# Design review: a helical minibinder against LppE

The target was LppE, a lipoprotein from Mycobacteriaceae. Its site was a face of beta strands with adjoining loops, which a 69-residue minibinder covered with three helices. All structures and binding outcomes here are computational predictions, and none comes from an assay.

Target sequence: MRGAALWLPTAMAVVAASACSTPPSALGTRTAEVRIADGSAERFPVICNQYEWQWIIETPESDPGFTAIVNTGETVTAELVHLRGVDGFSGTFGRDVVGEGTARVDNGVFHISGTAFGGTEDDPAAMLDREFRISTDC

Starting binder: SEARLARIKAMSKEDLEKYKEILKKLKDILKEAMDFWEDNGGSTDFLEDLFDEFDGHYEDAVEVLEAKQ

Modelled complex:
Amino acid sequence: MRGAALWLPTAMAVVAASACSTPPSALGTRTAEVRIADGSAERFPVICNQYEWQWIIETPESDPGFTAIVNTGETVTAELVHLRGVDGFSGTFGRDVVGEGTARVDNGVFHISGTAFGGTEDDPAAMLDREFRISTDC
Amino acid sequence: SEARLARIKAMSKEDLEKYKEILKKLKDILKEAMDFWEDNGGSTDFLEDLFDEFDGHYEDAVEVLEAKQ
């Protein structure tokens, strides 16, 4: 008479499923799309922090990922974009230092684009410039 | 990391000196941003990791330049 009473041990599996349902809104639902040169767009979760006219937009994971600093005021400017391992590229734009960068906000979407200076996984000894395009609805 | 150090070691002395100056100026951009947030009661944690990354690149560049003597 062993079949009916021993069937109940399966109740323990239910607990694990509850832990997997962490709400996306608690982790932030905002994303960015990033493209290097004419490569494929990659999607990243982002956290956007704002104090006054300055925005810090960054991925929770640093690699692959990015950090961007955007100032919003009478004009919208890109101050810094640092990319790590995006489509095999890591590089930096810094206003008046290296690369080129612009930013605009259009219908609630940040558009940050320019040219970053850095390197690729394919030729790690070489330094080069790559175009980047970032868009996010912060 | 290994790729970053390999890239720095492969640079000519002239190019590495230029790269070092770029890194110094990038650190200055981040320092200004962190000072702005701190002076206004904000956190600088989100920028500190990036600052430390640039500082690591800068220190590696200095070390490789010195080894050329």
């Amino acid at each position: 008479m062993r079949g009916a009473a021993l069937w109940l041990p399966t109740a323990m599996a239910v607990v694990a499923a509850s832990a997997c349902s962490t709400p996306p809104s608690a982790l932030g639902t905002r994303t960015a799309e990033v493209r290097i040169a004419d490569g494929s767009a990659e999607r990243f979760p982002v956290i956007c922090n704002q104090y006054e006219w300055q925005w810090i937009i960054e991925t929770p994971e640093s690699d692959p990922g990015f950090t961007a600093i955007v100032n919003t005021g009478e004009t919208v400017t890109a101050e810094l974009v640092h990319l790590r391992g995006v489509d095999g590229f890591s590089g930096t734009f810094g206003r008046d230092v290296v690369g080129e960068g612009t930013a605009r906000v259009d219908n609630g979407v940040f558009h940050i684009s320019g040219t970053a200076f850095g390197g690729t996984e394919d030729d790690p000894a070489a330094m080069l410039d790559r175009e980047f395009r970032i868009s996010t609805d912060c | 990391s290994e790729a970053r150090l390999a890239r720095i070691k492969a640079m000519s002395k002239e190019d590495l000196e230029k790269y070092k100056e770029i890194l110094k100026k990038l650190k200055d951009i981040l320092k200004e941003a962190m000072d702005f947030w701190e002076d206004n009661g904000g956190s600088t944690d989100f920028l500190e990791d990036l600052f430390d990354e640039f500082d690591g690149h800068y220190e590696d560049a200095v070390e490789v330049l010195e080894a050329k003597q």

Initially, helix 1 lay against the target's Pro124–Met127 loop. Helix 2 ran from the target's Phe117 past Val97 and Leu80 to Tyr51, and helix 3 covered its Ile56, His82 and Arg84.

## Step 1: I29E and L50M

The binder's Ile29 rested on the target's Leu80 and Gly94, and its Leu50 on Thr67 and His82. Versus the starting design, the variant was predicted to be a far weaker binder, and it was dropped. Met50 kept leucine's partners and added Leu80, while Glu29 only grazed its neighbors, including the target's Glu79. Placing a carboxylate on a nonpolar patch near another acid was a plausible cost, though neither edit was tested alone.

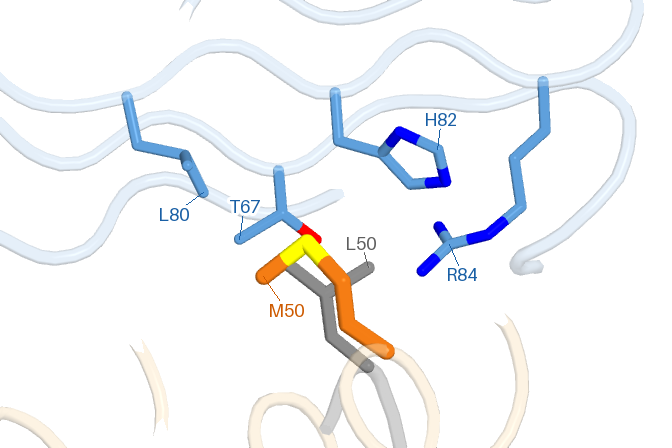
L50M beside the target's Thr67, Leu80, His82 and Arg84, with the old side chain gray, the new one orange and target residues blue. Dashes in these pictures mark polar contacts in a single prediction; a bond that most other predictions lack is treated as absent in the text.

## Step 2: K25I

The binder's Lys25 lay against the target's Val97. The edit was expected to weaken the complex greatly and was discarded. Ile25 still touched Val97, but the binder's Ile29 lost Leu80 and Gly94 on the target. The rigid, branched side chain may have disturbed the seating of helix 2 where flexible lysine had fitted.

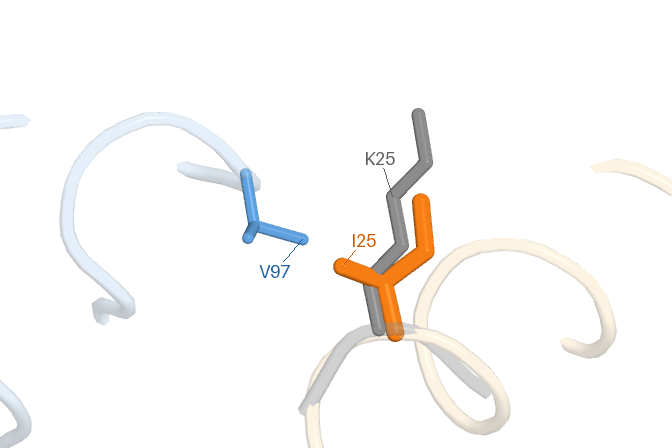
K25I next to the target's Val97.

## Step 3: R7S, K25E, I29W and F36I

The binder's Arg7 hydrogen-bonded to the backbone of the target's Pro124 and touched Ala125 and Met127. Lys25 and Ile29 sat as before, and Phe36 covered the target's Tyr51 through Gln54. According to the prediction, the variant bound far worse than the starting design, which was retained.

The pose shifted. Ser7 kept only Pro124, Glu25 stayed on Val97, and Ile36 had no stable partner. Trp29 met the target's Trp7 and Glu79 instead of Leu80, suggesting that it was too bulky for isoleucine's place, but any of the edits could have contributed.

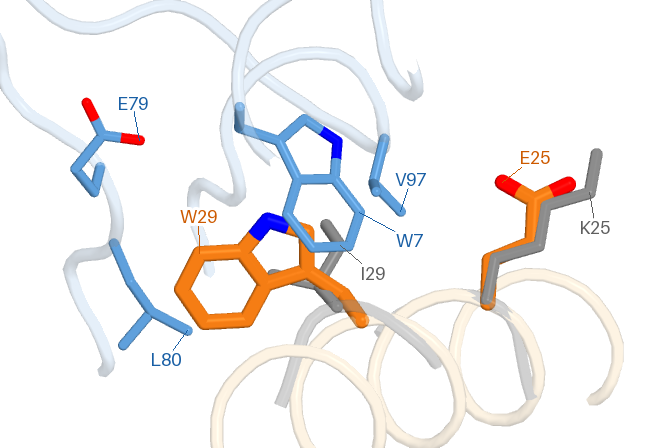
I29W and K25E near the target's Trp7, Glu79, Leu80 and Val97, with the old binder laid onto the new pose.

## Step 4: A3G, L26R, F46H and L50M

The binder's Ala3 brushed the target's Pro124, Leu26 sat on Thr92 and Val97, Phe46 on Ile56, and Leu50 on Thr67 and His82. Relative to the starting design, the combination was predicted to bind far worse and was set aside. No reliable pose emerged, so there were no new contacts to read. Forcing arginine's charge onto a largely nonpolar surface was one possible cause.

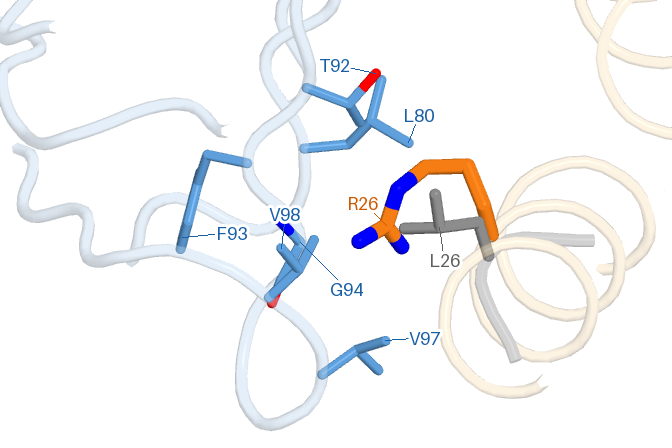
L26R among the target's Leu80, Thr92, Gly94, Val97 and Val98.

## Step 5: R7F

The binder's Arg7 met the target's Pro124, Ala125 and Met127. In the model, the edit appeared neutral for binding, and arginine stayed. Phe7 gave up the backbone hydrogen bond and settled against the target's Phe117, Gly118 and Met127, while the binder's Tyr19 lost Met127. New aromatic packing may have offset those losses.

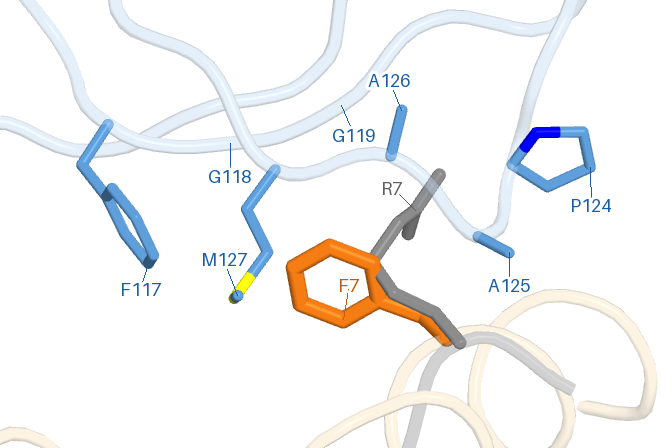
R7F beside the target's Phe117, Gly118, Pro124, Ala125 and Met127.

## Step 6: I22W, K25I, N40V and L47I

The binder's Ile22 touched the target's Val98, Lys25 touched Val97, Asn40 hydrogen-bonded to Tyr51, and Leu47 leaned on Ile56. Predicted engagement of the target waned sharply, and the edits were dropped. The variant could not be placed with confidence. K25I had already fared badly alone and valine lacks asparagine's polar side chain, but the separate effects could not be resolved.

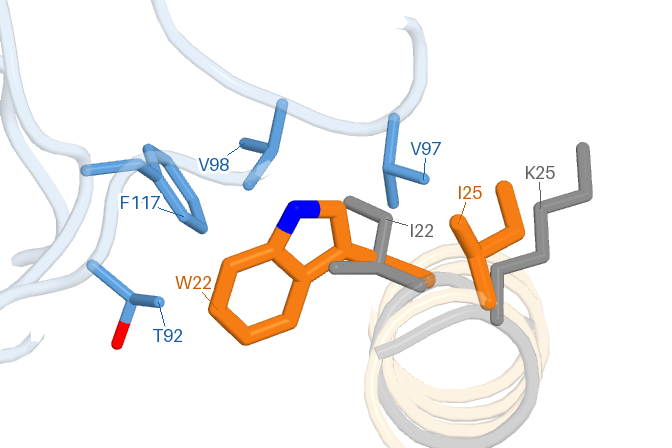
I22W and K25I near the target's Thr92, Val97, Val98 and Phe117, with the variant laid onto the earlier pose.

## Step 7: R7L

This edit again replaced the binder's Arg7 at the target's Pro124–Met127 loop. Versus the starting design, the variant was predicted to be about as good a binder, and it was not adopted. Leu7 retained Ala125 and Met127, although the binder's Ala10 and Tyr19 lost their target contacts. Together with R7F, this suggested that arginine's charge and hydrogen bond were dispensable.

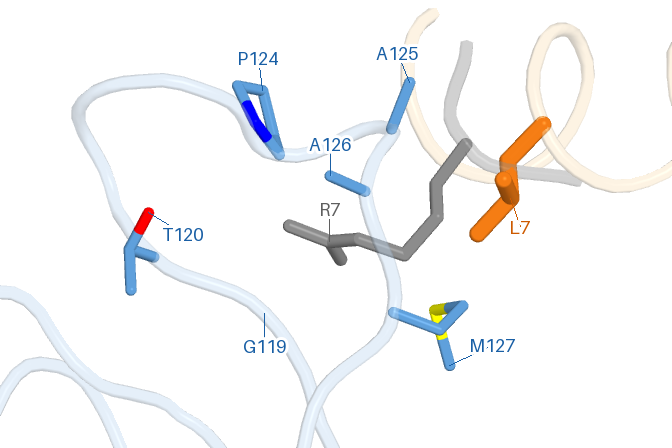
R7L beside the target's Pro124, Ala125 and Met127.

## Step 8: G42Q

The binder's Gly42, in the loop between helices 2 and 3, had no lasting target contact. The edit was expected to strengthen the complex, and the variant became the best design so far. Gln42 lay against the target's Tyr51, probably covering aromatic surface that glycine could not reach.

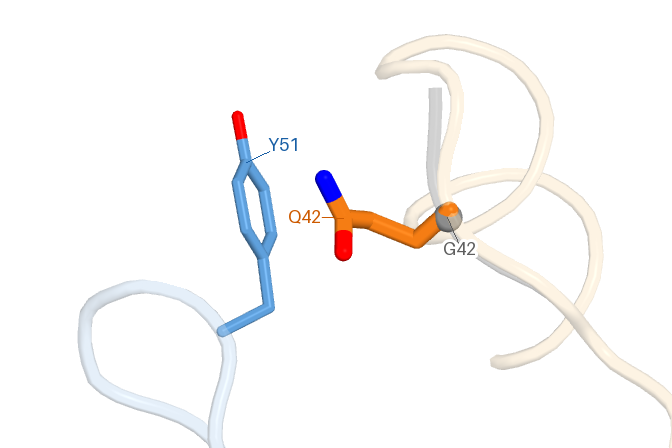
G42Q next to the target's Tyr51.

## Step 9: L26D

The binder's Leu26 sat on the target's Thr92 and Val97. According to the prediction, the variant bound far worse than the best design so far, so leucine remained. Asp26 made only glancing contact with these residues and with Leu80, Gly94 and Val98. A short, charged side chain likely gave up hydrophobic packing and paid to shed water, with no positive partner in return.

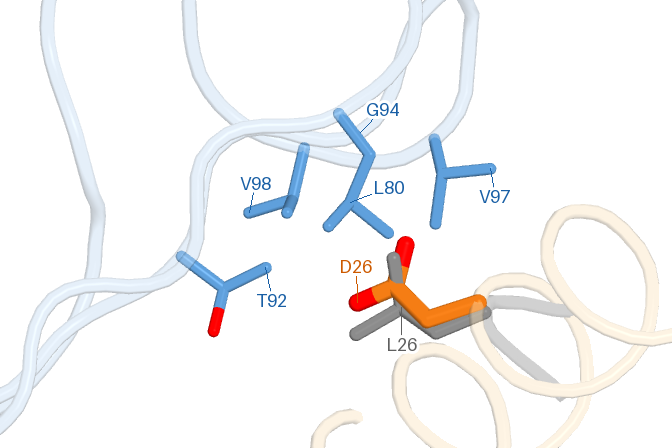
L26D among the target's Leu80, Thr92, Gly94, Val97 and Val98.

## Step 10: A33S, L47S, L50V and F54A

The binder's Ala33 skimmed the target's Gln54 and Ile69, Leu47 touched Ile56, Leu50 touched Thr67 and His82, and Phe54 touched His82. Relative to the best design so far, the set was predicted to bind far worse and was discarded. Ser33 gained a hydrogen bond to the target's Gln54, but Ser47 and Val50 scarcely reached the strands, and Ala54 had no steady partner. Shrinking so much of helix 3 at once probably left it poorly packed.

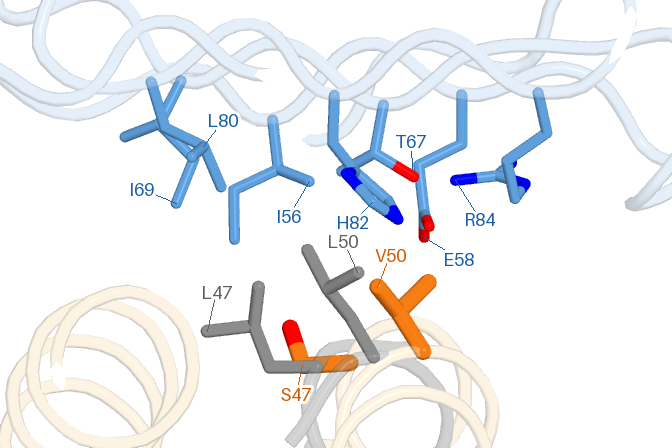
L50V and L47S over the target's Ile56, Glu58, Thr67, His82 and Arg84.

## Step 11: I22Y, W37H, Q42V and F54S

The binder's Ile22 met the target's Val98, Gln42 met Tyr51, and Phe54 met His82. Trp37 spanned the target's Asn49 through Tyr51 and Ile56, and hydrogen-bonded to Gln54. In the model, the edits appeared to compromise binding severely, and none was kept. The pose was too uncertain to interpret, although losing tryptophan's broad ring was a reasonable suspect.

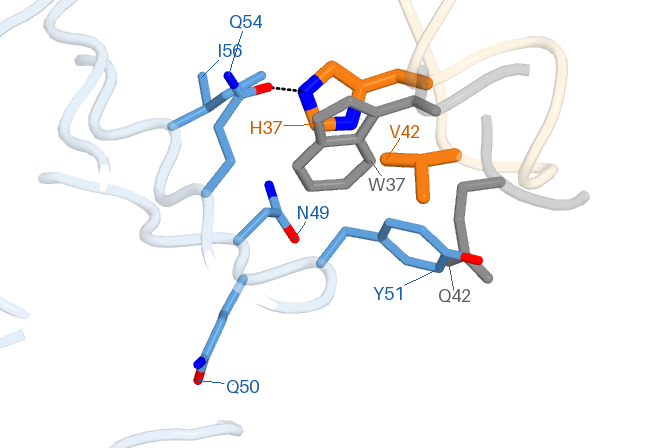
W37H and Q42V near the target's Asn49, Gln50, Tyr51, Gln54 and Ile56.

## Step 12: R4F and F46A

The binder's Arg4 had no stable target contact, while Phe46 touched the target's Asn49 and Ile56. Predicted engagement intensified, and both edits entered the best design so far. Phe4 also lacked a partner, and Ala46 retained Ile56. The binder's Leu47 gained the target's Ile69, and Leu26 gained Val98. Removing the ring at 46 may have let the helices settle closer, but a contribution from R4F could not be excluded.

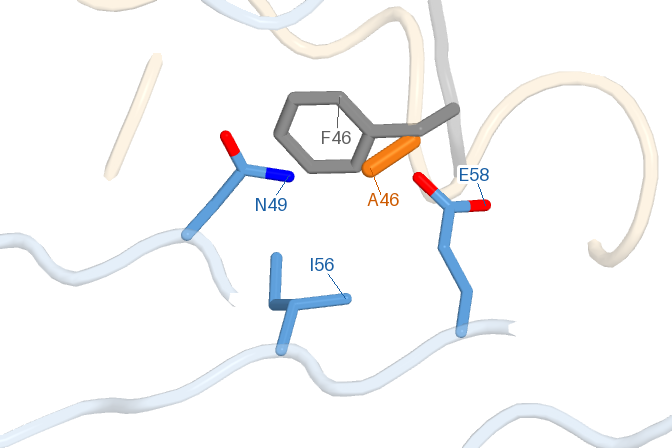
F46A beside the target's Asn49, Ile56 and Glu58.

## Step 13: Q42G and A46F

The binder's Gln42 lay on the target's Tyr51, and Ala46 on Ile56. Versus the best design so far, this double reversion was predicted to be the weaker binder and was dropped. Gly42 lost Tyr51, and although Phe46 touched Ile56, the binder's Leu47 lost Ile69. This fitted the idea that a small residue at 46 helped its neighbor, but losing glutamine alone might have explained the decline.

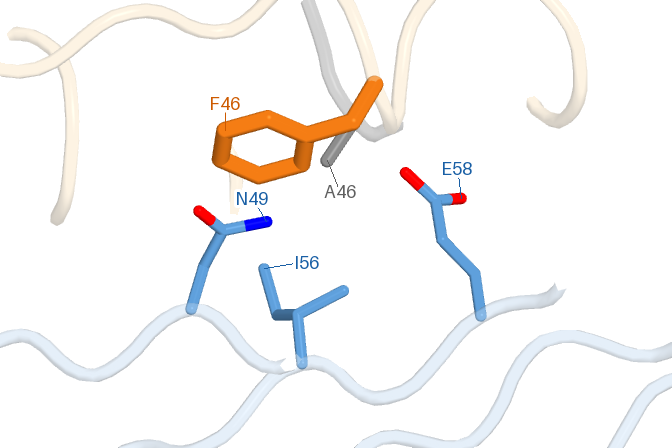
A46F beside the target's Asn49, Ile56 and Glu58.

## Step 14: A33T and F36T

The binder's Ala33 lay lightly against the target's Gln54 and Ile69, and Phe36 covered Tyr51 through Gln54. The pair was expected to leave the complex about as strong, and it was not carried forward. Thr33 resembled alanine in its contacts, Thr36 merely brushed Tyr51, and the binder's Trp37 added packing with the target's Gln54. The ring at 36 apparently mattered less than its footprint implied.

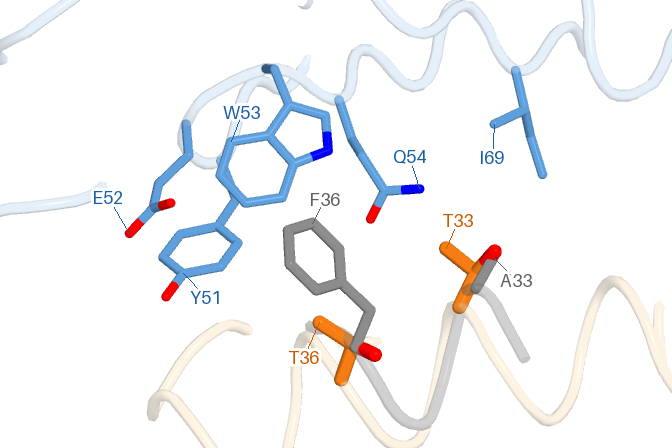
F36T and A33T near the target's Tyr51, Glu52, Trp53, Gln54 and Ile69.

## Step 15: A3L, A6I, L30V and F54S

The binder's Ala3 and Ala6 grazed the target's Pro124 and Ala125, respectively. Leu30 rested on the target's Leu80, and Phe54 on His82. According to the prediction, the variant bound better, and it became the best design so far with all four edits. Leu3 now pressed against Pro124, and Ile6 against Pro124 and Ala125, while Val30 loosened and Ser54 lost contact. Fuller hydrophobic coverage of the loop may have outweighed those losses, though no edit was isolated.

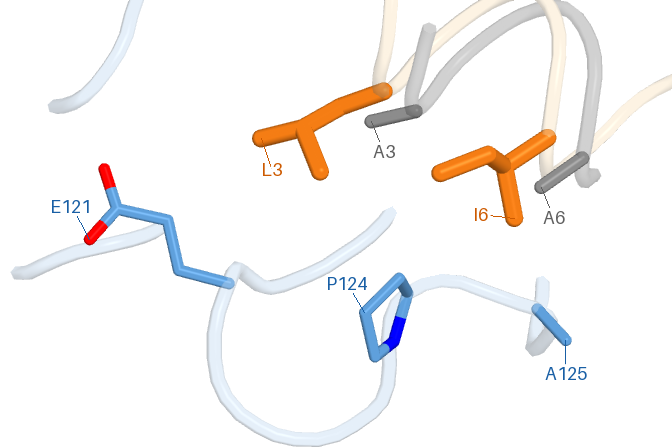
A6I and A3L beside the target's Glu121, Pro124 and Ala125.

## Step 16: I29R and W37S

The binder's Ile29 sat on the target's Leu80 and Gly94, and Trp37 spread across the region around Tyr51 and Ile56. Relative to the best design so far, the pair was predicted to bind worse and was discarded. Arg29 formed a salt bridge with the target's Glu79 and a hydrogen bond to the Arg95 backbone, but also approached Arg95's like charge. Ser37 kept only the hydrogen bond to Gln54. The added polar contacts apparently did not repay the lost packing.

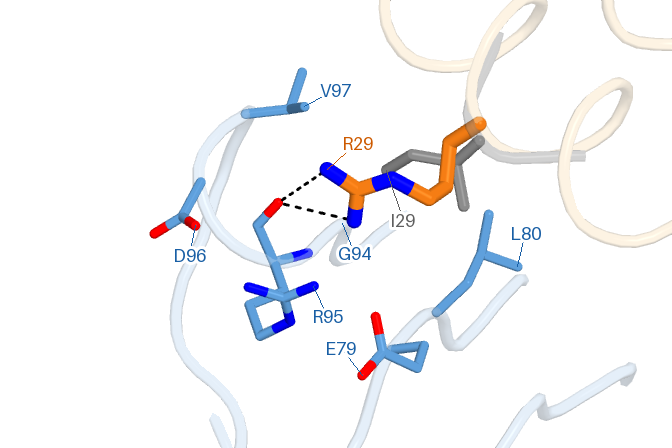
I29R among the target's Glu79, Leu80, Gly94, Arg95 and Val97.

## The resulting design

The best design overall came from step 15 and carried A3L, R4F, A6I, L30V, G42Q, F46A and F54S. It was predicted to bind far better than the start, with a confidently modelled interface.

Final binder: SELFLIRIKAMSKEDLEKYKEILKKLKDIVKEAMDFWEDNGQSTDALEDLFDESDGHYEDAVEVLEAKQ

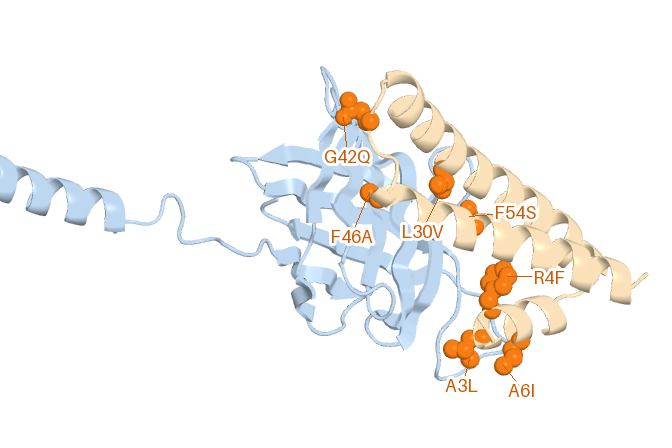
The final complex, with the target pale blue, the binder pale orange and side chains that differ from the start as orange spheres.

## What this target wants

The predictions favored nonpolar packing along helix 2, with the binder's Leu26 on the target's Thr92, Val97 and Val98, Ile29 on Leu80 and Gly94, and Trp37 between Tyr51 and Ile56. On helix 3, they favored keeping Leu47 and Leu50 over the strands, possibly helped by a small residue at 46. The binder's Asn40 and Glu53 supplied polar contacts to the target's Tyr51 and to His82 and Arg84, but neither was tested alone.

Glutamine at binder position 42, against the target's Tyr51, was the clearest predicted gain. Larger aliphatic residues at 3 and 6, against Pro124 and Ala125, were favored as part of a group. Binder position 7 accepted arginine, phenylalanine or leucine, and the rings at 36 and 54 seemed expendable.

The predictions argued most directly against aspartate at binder position 26 and isoleucine in place of Lys25. With less certainty, because those edits came in combinations, they disfavored charge or bulk at 29, a smaller residue at 37, and shortening Leu47 and Leu50 together.